The target is a bacterial YlxR domain-containing protein. The site recognized by this antibody Fv spans strands, loops and part of a helix, and is rich in arginine.

Target sequence: MKVKKIPLRMCTGCMEMKPKKELIRVVRSQDGEVSMDLTGKKSGRGAYICKDIECLEKAFKTKRLSRNLDAVIDEEIYNRLREEIINE

Starting antibody: VH: QVQLQQSGPRLVRPSQTLSLTCAISGDSISNEDNDWSWIRQSPSRGLEWLGRTYNNDGWYNDYAVSVKSRITVNPDTSRNQFTLQLNSVTPEDTALYYCARKTFSLYTPLPFYFDYWGQGTLVTVSS VL: QSALTQPASVSGSPGQSITISCTGTSSLIENNDFINWYQQHPDKAPKVLLYEVSKRASGVSSRFSGSKSGNTASLTISGLQAEDQADYHCSSFAGNGQIVFGGGTKLTVL

This is the structural model for those sequences.
């Protein structure tokens, strides 16, 4: 019998492994732009967070999001990402 | 055990292309938790990161601003290796060239540093 | 000229403590937790000592410690030993996918 495995990724905020479909991917493009990847098809270095503003805030404040994206994430970028979660 | 083995010519003429290869054993070049860099070292500039390739649902690059117009780093997944091409070299490109792996930490909170390095290749650019 | 400045050389006697500095901008040092230190013996590739300012890599002696204050990161080697004679390099990520190394410091053990 073959067992299908759901891909797991670690949420950068809570540091828990979750099914990839329960997470949102944040991407730094090759030109340095940071944005949400709502389709899973954006090009660049990605990191995952729960669909939860608290996890985004934790990933930002602990600098884990910056680390995983290899990018500078200031409050302007954070607020834009926060709005993208709200408007999903 | 991860090992990086470098190969390529040690003498290159000015204006030509410098080409080096880094073969990987003990890890896959496609591993999304790592990226693969070229770093060079000279007495005048010390260590200088040049660029990298990595797999993150597709192949991507980041290049140092100083060489961005002249550099290409390519993966070769079938041979588990990656290459450096640096075009239009001058004597200023004479250096000891290293390939190196850096942990990326997508799936585990791994340290963020260059943990495995090739043996180094001294490339001289002269007429 | 590197964006991270290290002294070209430092020296010390066995048993002493020495400190190597790495100075940069606020974005490279003060507001950046991803500062690493590498040790390089002659004819060898660099080997990581410290990461994230002060964390020791696996197998690294507790004689090596790191800190930062303002725009300066520091590597301190206590109980200096002959085998510590090597080059030492700091690094930081500059954001936007860029990685920066300091110019390197040659430590001589007298």
């Amino acid at each position: 019998m073959k067992v299908k495995k759901i891909p797991l990724r670690m949420c950068t905020g809570c540091m828990e492994m979750k099914p990839k479909k329960e997470l949102i991917r944040v991407v730094r493009s090759q030109d340095g732009e940071v944005s949400m990847d709502l389709t899973g098809k954006k090009s660049g270095r990605g990191a995952y967070i729960c669909k939860d503003i608290e996890c985004l805030e934790k990933a930002f404040k602990t600098k884990r999001l910056s680390r995983n994206l290899d990018a500078v994430i200031d409050e302007e970028i954070y607020n834009r990402l926060r709005e993208e979660i709200i408007n999903e | 055990q991860v090992q990086l083995q470098q190969s390529g010519p040690r003498l290159v003429r000015p204006s030509q292309t410098l080409s080096l290869t880094c073969a990987i054993s003990g890890d896959s070049i496609s591993n999304e938790d790592n990226d693969w860099s070229w770093i060079r070292q000279s007495p005048s500039r010390g260590l200088e990161w040049l660029g990298r390739t990595y797999n993150n649902d597709g192949w991507y690059n980041d290049y140092a601003v100083s060489v961005k117009s002249r550099i290409t780093v390519n993966p070769d997944t079938s041979r588990n290796q990656f290459t450096l091409q640096l075009n239009s070299v001058t004597p200023e490109d004479t250096a000891l060239y290293y390939c190196a792996r850096k942990t990326f930490s997508l799936y585990t909170p791994l340290p963020f540093y260059f943990d495995y390095w090739g043996q180094g290749t001294l490339v001289t650019v002269s007429s | 000229q590197s964006a991270l400045t290290q002294p070209a050389s430092v020296s010390g006697s066995p048993g002493q403590s020495i400190t190597i500095s790495c100075t940069g901008t606020s974005s490279l040092i003060e507001n950046n937790d991803f500062i690493n230190w590498y040790q390089q013996h002659p004819d060898k590739a660099p080997k990581v000592l410290l990461y994230e300012v002060s964390k020791r890599a696996s197998g690294v002696s507790s004689r090596f410690s790191g800190s930062k204050s303002g725009n300066t990161a520091s590597l301190t080697i206590s109980g200096l030993q002959a085998e510590d004679q090597a080059d030492y390099h700091c690094s930081s990520f500059a954001g936007n996918g860029q990685i920066v190394f300091g110019g390197g410091t040659k430590l001589t053990v007298l």

All structures here are computed models, and the binding outcomes are predictions drawn from them, with nothing measured. Residues are numbered sequentially along each chain, without an antibody numbering scheme. Each step alters the current lead, the best design so far, and is compared with it.

How do heavy-chain N56A and G58S, with light-chain G95K, alter the predicted interaction with the target?

It is greatly diminished, and the starting design remains the lead. Heavy-chain Asn56, in CDR-H2, lies against target Arg45 and hydrogen-bonds to Arg25 and the backbone of Gly46. Heavy-chain Gly58 has no steady contact, and light-chain Gly95 only grazes target Asp70 and Val72. The variant cannot be placed reliably on the target, so its contacts are unknown. Losing the asparagine's amide is a plausible cause, but the substitutions are not separated here.

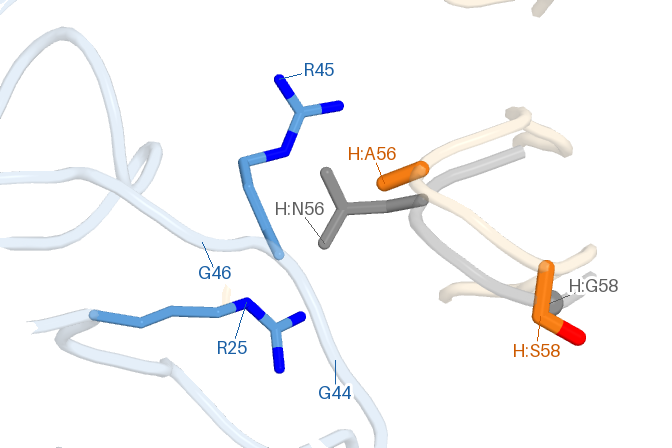
Heavy-chain N56A and G58S near target Arg25, Arg45 and Gly46, with old side chains gray, new ones orange and target residues blue. Each close-up shows one of several predicted models, with close polar atoms joined by dashes; some don't hold up in repeat predictions, and the text doesn't count them.

Are heavy-chain S105G and light-chain F93L expected to increase affinity?

Yes, a large increase is expected, and both are carried forward. In CDR-L3, light-chain Phe93 hardly reaches target Asp70, whereas leucine nestles against Asp70, Ala71 and Val72. A branched side chain may fit this loop better than a flat ring. Heavy-chain position 105 makes little contact before or after, though glycine could let CDR-H3 settle differently. The pair succeeds despite losing a salt bridge to target Arg45 and a hydrogen bond to Arg25 elsewhere.

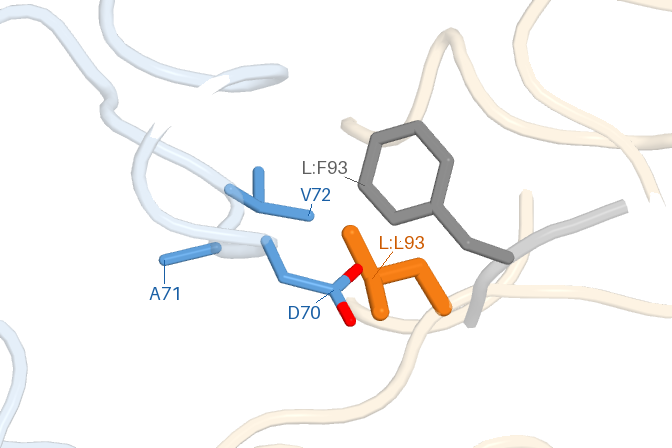
Light-chain F93L beside target Asp70, Ala71 and Val72.

What do heavy-chain F112M and light-chain L93F do to predicted affinity?

They lower it, and neither is kept. Heavy-chain Phe112, in CDR-H3, rests against target Arg67 and Asp70, while methionine retains only Arg67. Restoring light-chain Phe93 gives up the contacts with target Ala71 and Val72. This supports a role for the leucine, although the methionine may share the blame.

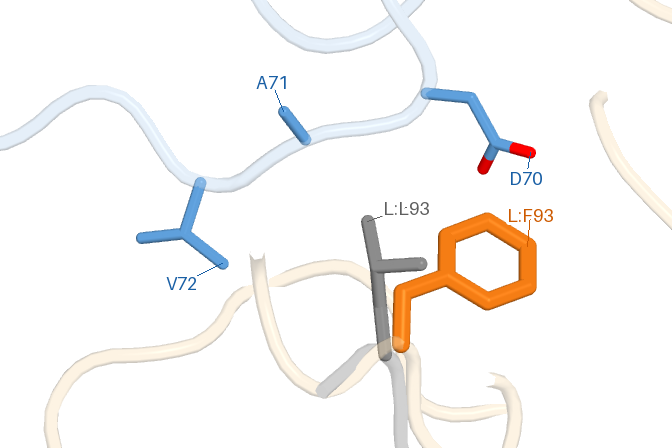
Light-chain L93F beside target Asp70, Ala71 and Val72.

How does heavy-chain F112N alter the modelled interaction?

The interaction is enhanced, making this the current lead. Asparagine gives up the ring's contact with target Asp70, but stays against Arg67 and adds a hydrogen bond to its backbone. Heavy-chain Tyr54 also gains a bond to the backbone of target Arg45. Position 112 seems to suit a small amide, which can engage the target's main chain as phenylalanine and methionine cannot.

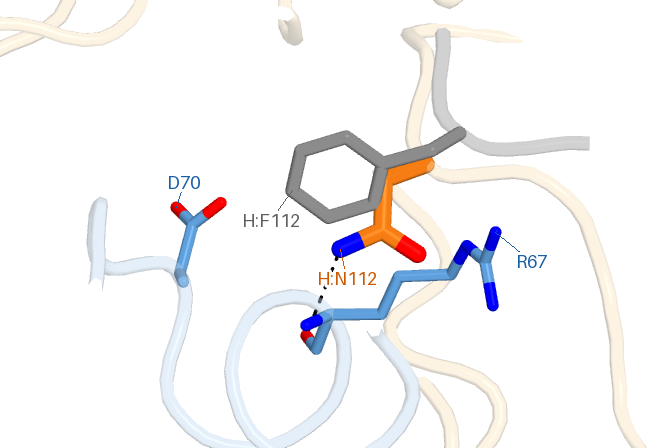
Heavy-chain F112N with target Arg67 and Asp70.

Should heavy-chain Y60F with light-chain E52R be expected to increase affinity?

No; a large decrease is expected, so the lead stands. At heavy-chain position 60, in CDR-H2, phenylalanine covers target Ser43 and Gly44 just as tyrosine does. Light-chain Glu52, in CDR-L2, forms a salt bridge with target Arg67, which disappears when arginine replaces it and lies against target Lys63. Reversing a charge beside this positive patch is the likelier cause.

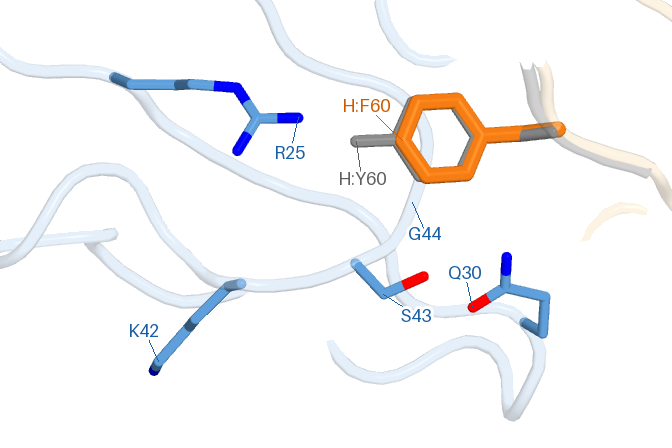
Heavy-chain Y60F near target Gln30, Ser43 and Gly44.

What does heavy-chain Y60N do to predicted affinity?

Nothing meaningful, and the lead is unchanged. Where tyrosine lies across target Ser43 and Gly44, asparagine hydrogen-bonds to Gln30, Ser43 and the Gly44 backbone. Polar groups must shed water to pair up, so these bonds may only compensate for the missing ring.

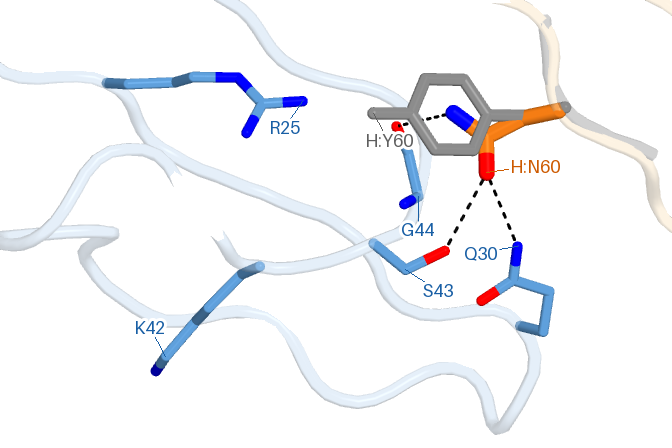
Heavy-chain Y60N near target Gln30, Ser43 and Gly44.

How does heavy-chain Y60L alter the predicted interaction?

It leaves the interaction essentially unaltered and is not adopted. Leucine only brushes target Gly44 and Arg45, with neither tyrosine's close contact nor asparagine's hydrogen bonds. That suggests the ring contributes little in this lead.

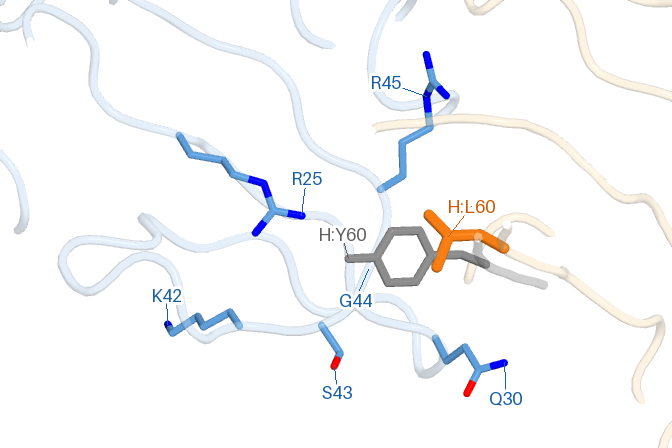
Heavy-chain Y60L near target Ser43, Gly44 and Arg45.

Are heavy-chain N55H and Y60W expected to increase affinity?

No; no real change is expected, and neither is kept. Tryptophan meets the same target residues as tyrosine, Ser43 and Gly44, so its larger ring finds no new partner. Heavy-chain position 55, also in CDR-H2, only skims target Arg45 as either asparagine or histidine.

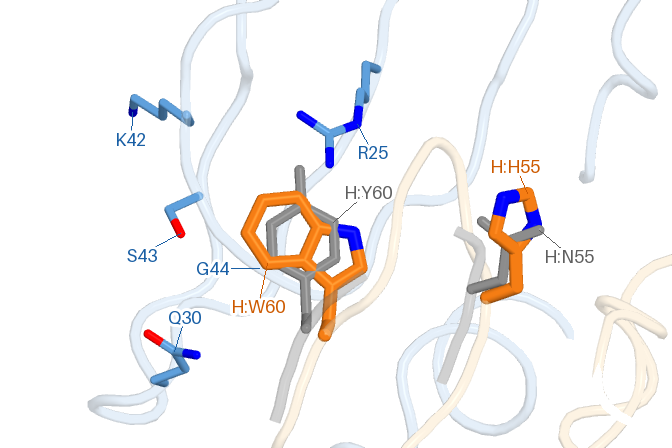
Heavy-chain Y60W and N55H with target Arg25, Ser43 and Gly44.

What does light-chain G95K do to predicted affinity?

It holds steady, as does the lead. Neither glycine nor lysine at this CDR-L3 position makes a lasting target contact. Its harmlessness here suggests that the heavy-chain substitutions caused the loss in the first step, although the background has since changed.

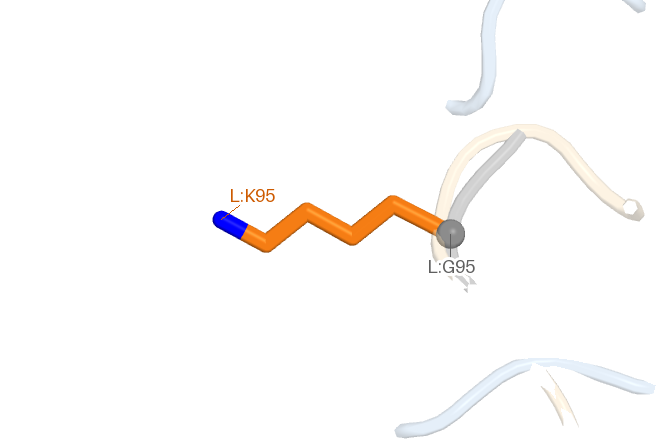
Light-chain G95K, with no target residue close enough to draw.

How do heavy-chain N56A and Y60N together alter the modelled interaction?

It is greatly diminished, and the pair is dropped. Heavy-chain Asn56 fits against target Arg45 and Gly46 and bonds to the Gly46 backbone, whereas alanine makes only glancing contacts. Heavy-chain Asn60 forms the same bonds as when it is introduced alone, to neutral effect. The evidence therefore points to N56A, whose methyl side chain cannot hydrogen-bond.

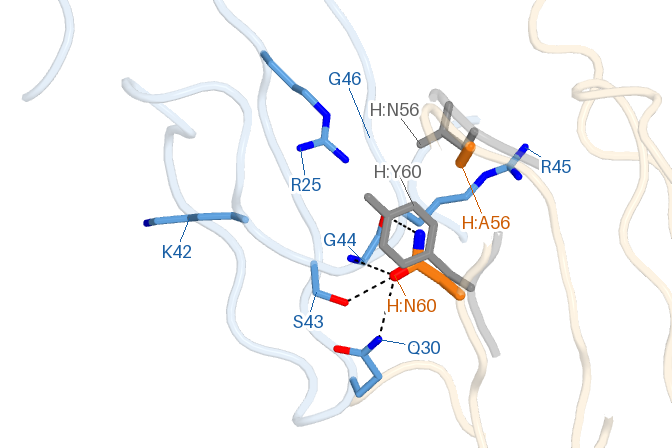
Heavy-chain Y60N and N56A with target Gln30, Ser43, Arg45 and Gly46.

Is heavy-chain N56P expected to increase affinity?

No; a large decrease is expected, and the asparagine stays. Proline loses the bond to target Gly46 and scarcely meets Arg45. It may also distort CDR-H2, but the simplest reading of both alanine and proline is that the close, hydrogen-bonded fit at this position matters.

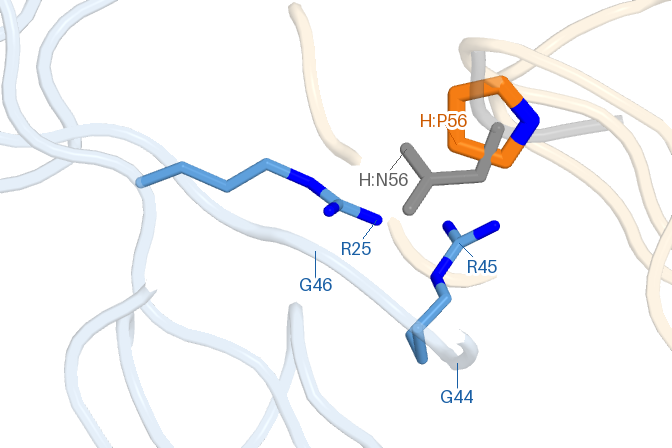
Heavy-chain N56P near target Arg25, Arg45 and Gly46.

What do heavy-chain Y60N and F104I, with light-chain N96G, do to predicted affinity?

They raise it, and all three enter the current lead. In CDR-H3, heavy-chain Ile104 keeps phenylalanine's contacts with target Arg45 and Asp70 and adds Asn68. Heavy-chain Asn60 trades ring contact for hydrogen bonds to target Gln30 and Ser43. In CDR-L3, light-chain Asn96 leans on target Asp31, while glycine passes lightly along Arg28 to Gly32. Heavy-chain Asn112 also gains a bond to target Asp70. A better fit around that aspartate may explain the gain, but no single substitution can be credited.

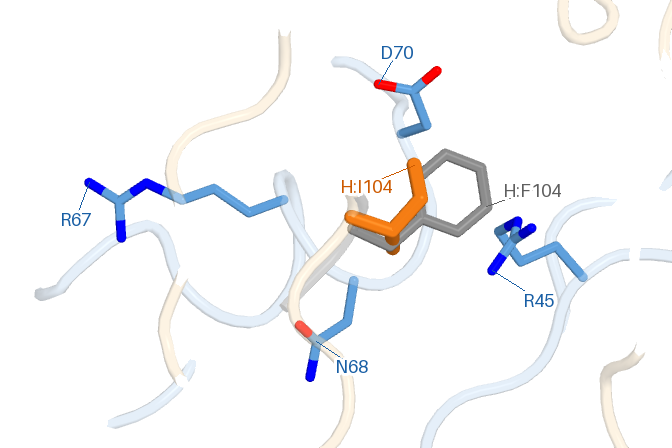
Heavy-chain F104I among target Arg45, Arg67, Asn68 and Asp70.

How do heavy-chain D57V and N112D alter the predicted interaction?

They diminish it sharply and are set aside. Heavy-chain Asp57, in CDR-H2, forms a salt bridge with target Arg9 and a hydrogen bond with Tyr48. Valine makes neither and rests against target Arg25. Heavy-chain Asp112 loses asparagine's bonds to the target's Arg67 backbone and Asp70, and puts a negative charge beside the latter. Aspartate has nearly the shape of asparagine but lacks its hydrogen-bond donor. Either substitution could be costly.

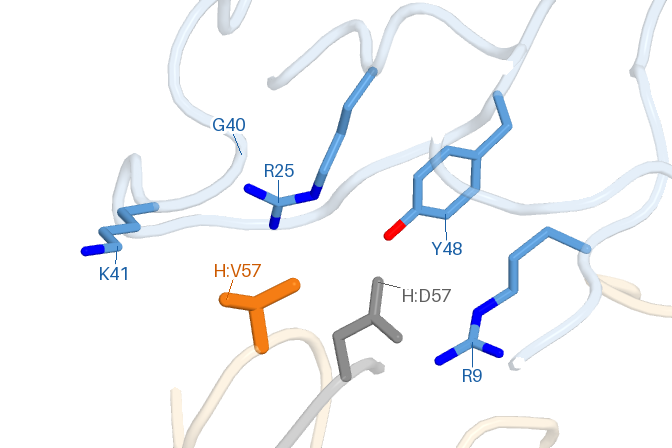
Heavy-chain D57V near target Arg9, Arg25 and Tyr48.

Are heavy-chain N60Y, K102R and N112R expected to increase affinity?

No; a large decrease is expected, and the lead holds. Heavy-chain Tyr60 exchanges its predecessor's hydrogen bonds for contact with target Ser43 and Gly44. In CDR-H3, heavy-chain Arg102 preserves lysine's salt bridge to target Asp70, and heavy-chain Arg112 adds another while keeping the bond to the target's Arg67 backbone. However, Arg102 sits near the like charge of target Arg45, and heavy-chain Ile104 loses contact with target Asn68 and Asp70. Repulsion and crowding may outweigh the extra bridge.

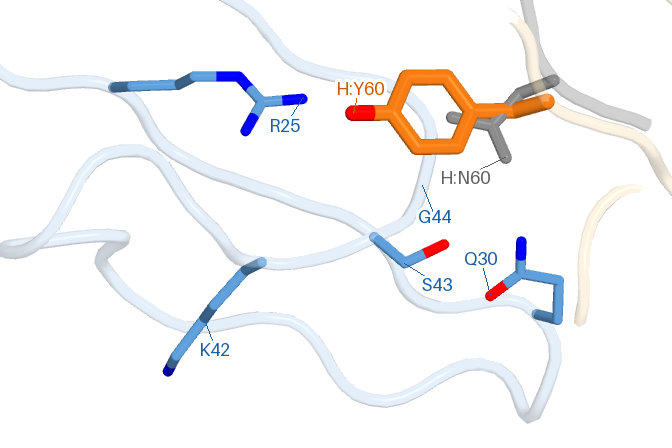
Heavy-chain N60Y near target Gln30, Ser43 and Gly44.

What do heavy-chain K102R and N112R alone do to predicted affinity?

They lower it and are not retained. Both arginines again pair with target Asp70, with the same repulsion near Arg45 and the same lost contacts for heavy-chain Ile104. The drop is milder than with N60Y included, hinting that heavy-chain Asn60 helps in this background even though it is neutral in an earlier one.

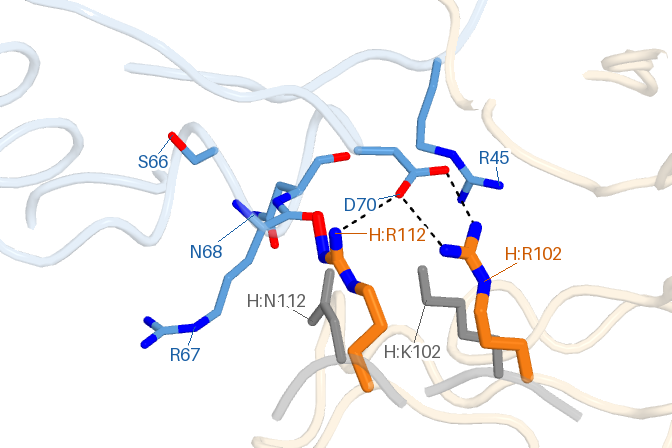
Heavy-chain N112R and K102R with target Arg45, Arg67 and Asp70.

How does heavy-chain S30T alter the modelled interaction?

It leaves the interaction much the same, and serine stays. Neither residue at this CDR-H1 position holds a steady target contact, so the added methyl group presumably has nothing to engage.

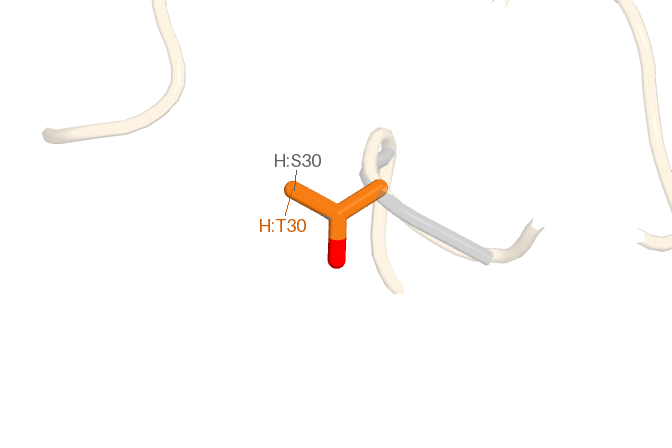
Heavy-chain S30T, with no target residue near enough to show.

Are heavy-chain K102R, T108S and N112F expected to increase affinity?

No; a decrease is expected, and none is kept. Heavy-chain Phe112 still touches target Arg67 but cannot make asparagine's hydrogen bonds. Heavy-chain Arg102 keeps the bridge to target Asp70 while again approaching Arg45, and heavy-chain Ile104 loses its close fit. Heavy-chain position 108 has no steady contact in either form, so the other substitutions are the likelier causes.

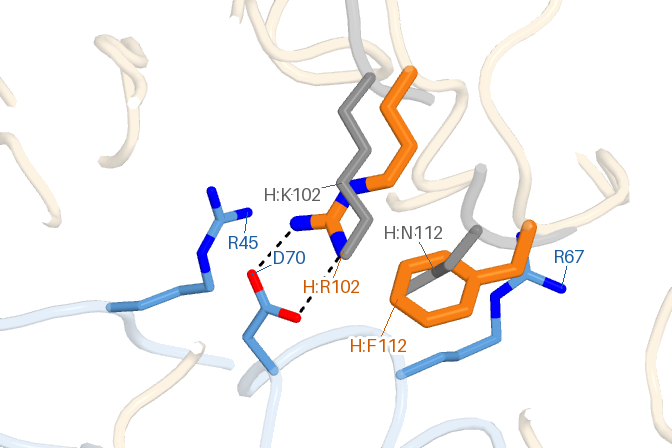
Heavy-chain N112F and K102R with target Arg45, Arg67 and Asp70.

What do heavy-chain N56E, D57W and I104R do to predicted affinity?

They lower it greatly, leaving the lead in place. Heavy-chain Glu56 keeps the bond to the target's Gly46 backbone and gains a salt bridge with Arg25, so its contacts do not explain the loss. Heavy-chain Trp57 abandons target Arg9 and Tyr48 for Lys20. Heavy-chain Arg104 bonds to the backbones of target Gly46 and Asn68, but sets a positive charge against Arg45 where isoleucine offers a neutral surface. The lost aspartate and added repulsion are both plausible causes.

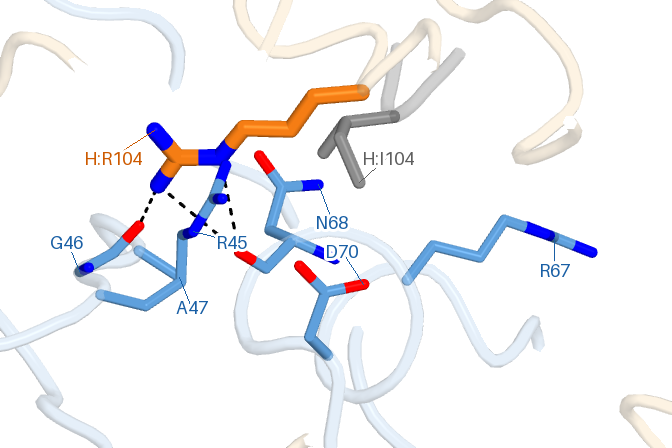
Heavy-chain I104R among target Arg45, Gly46, Asn68 and Asp70.

The best design overall carries heavy-chain Y60N, F104I, S105G and F112N with light-chain F93L and N96G. It is predicted to bind far better than the start, and its interface is modelled with confidence.

Final antibody: VH: QVQLQQSGPRLVRPSQTLSLTCAISGDSISNEDNDWSWIRQSPSRGLEWLGRTYNNDGWNNDYAVSVKSRITVNPDTSRNQFTLQLNSVTPEDTALYYCARKTIGLYTPLPNYFDYWGQGTLVTVSS VL: QSALTQPASVSGSPGQSITISCTGTSSLIENNDFINWYQQHPDKAPKVLLYEVSKRASGVSSRFSGSKSGNTASLTISGLQAEDQADYHCSSLAGGGQIVFGGGTKLTVL

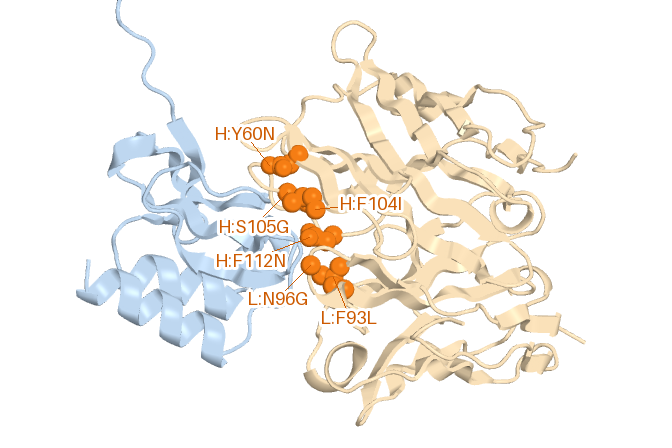
The final complex, with the target pale blue, the binder pale orange and side chains that differ from the start as orange spheres.

The predictions favor a binder that meets this target's backbone with small amides: heavy-chain Asn56 at target Gly46, and heavy-chain Asn112 at target Arg67. Around target Asp70 they favor branched hydrophobic side chains, light-chain Leu93 and heavy-chain Ile104, with heavy-chain Lys102 supplying a salt bridge. They also favor keeping acids opposite the arginines, notably light-chain Glu52 at target Arg67 and heavy-chain Asp57 at target Arg9. The two asparagines have the most direct support, since the other preferences come from combined substitutions.

Heavy-chain position 60 accepts varied side chains, and the substitutions at heavy-chain 30 and light-chain 95 matter little. The changes to avoid, by these predictions, are removing the backbone hydrogen bonds, adding positive charge beside target Arg45 or Arg67, and placing an acid or a cluster of arginines against target Asp70.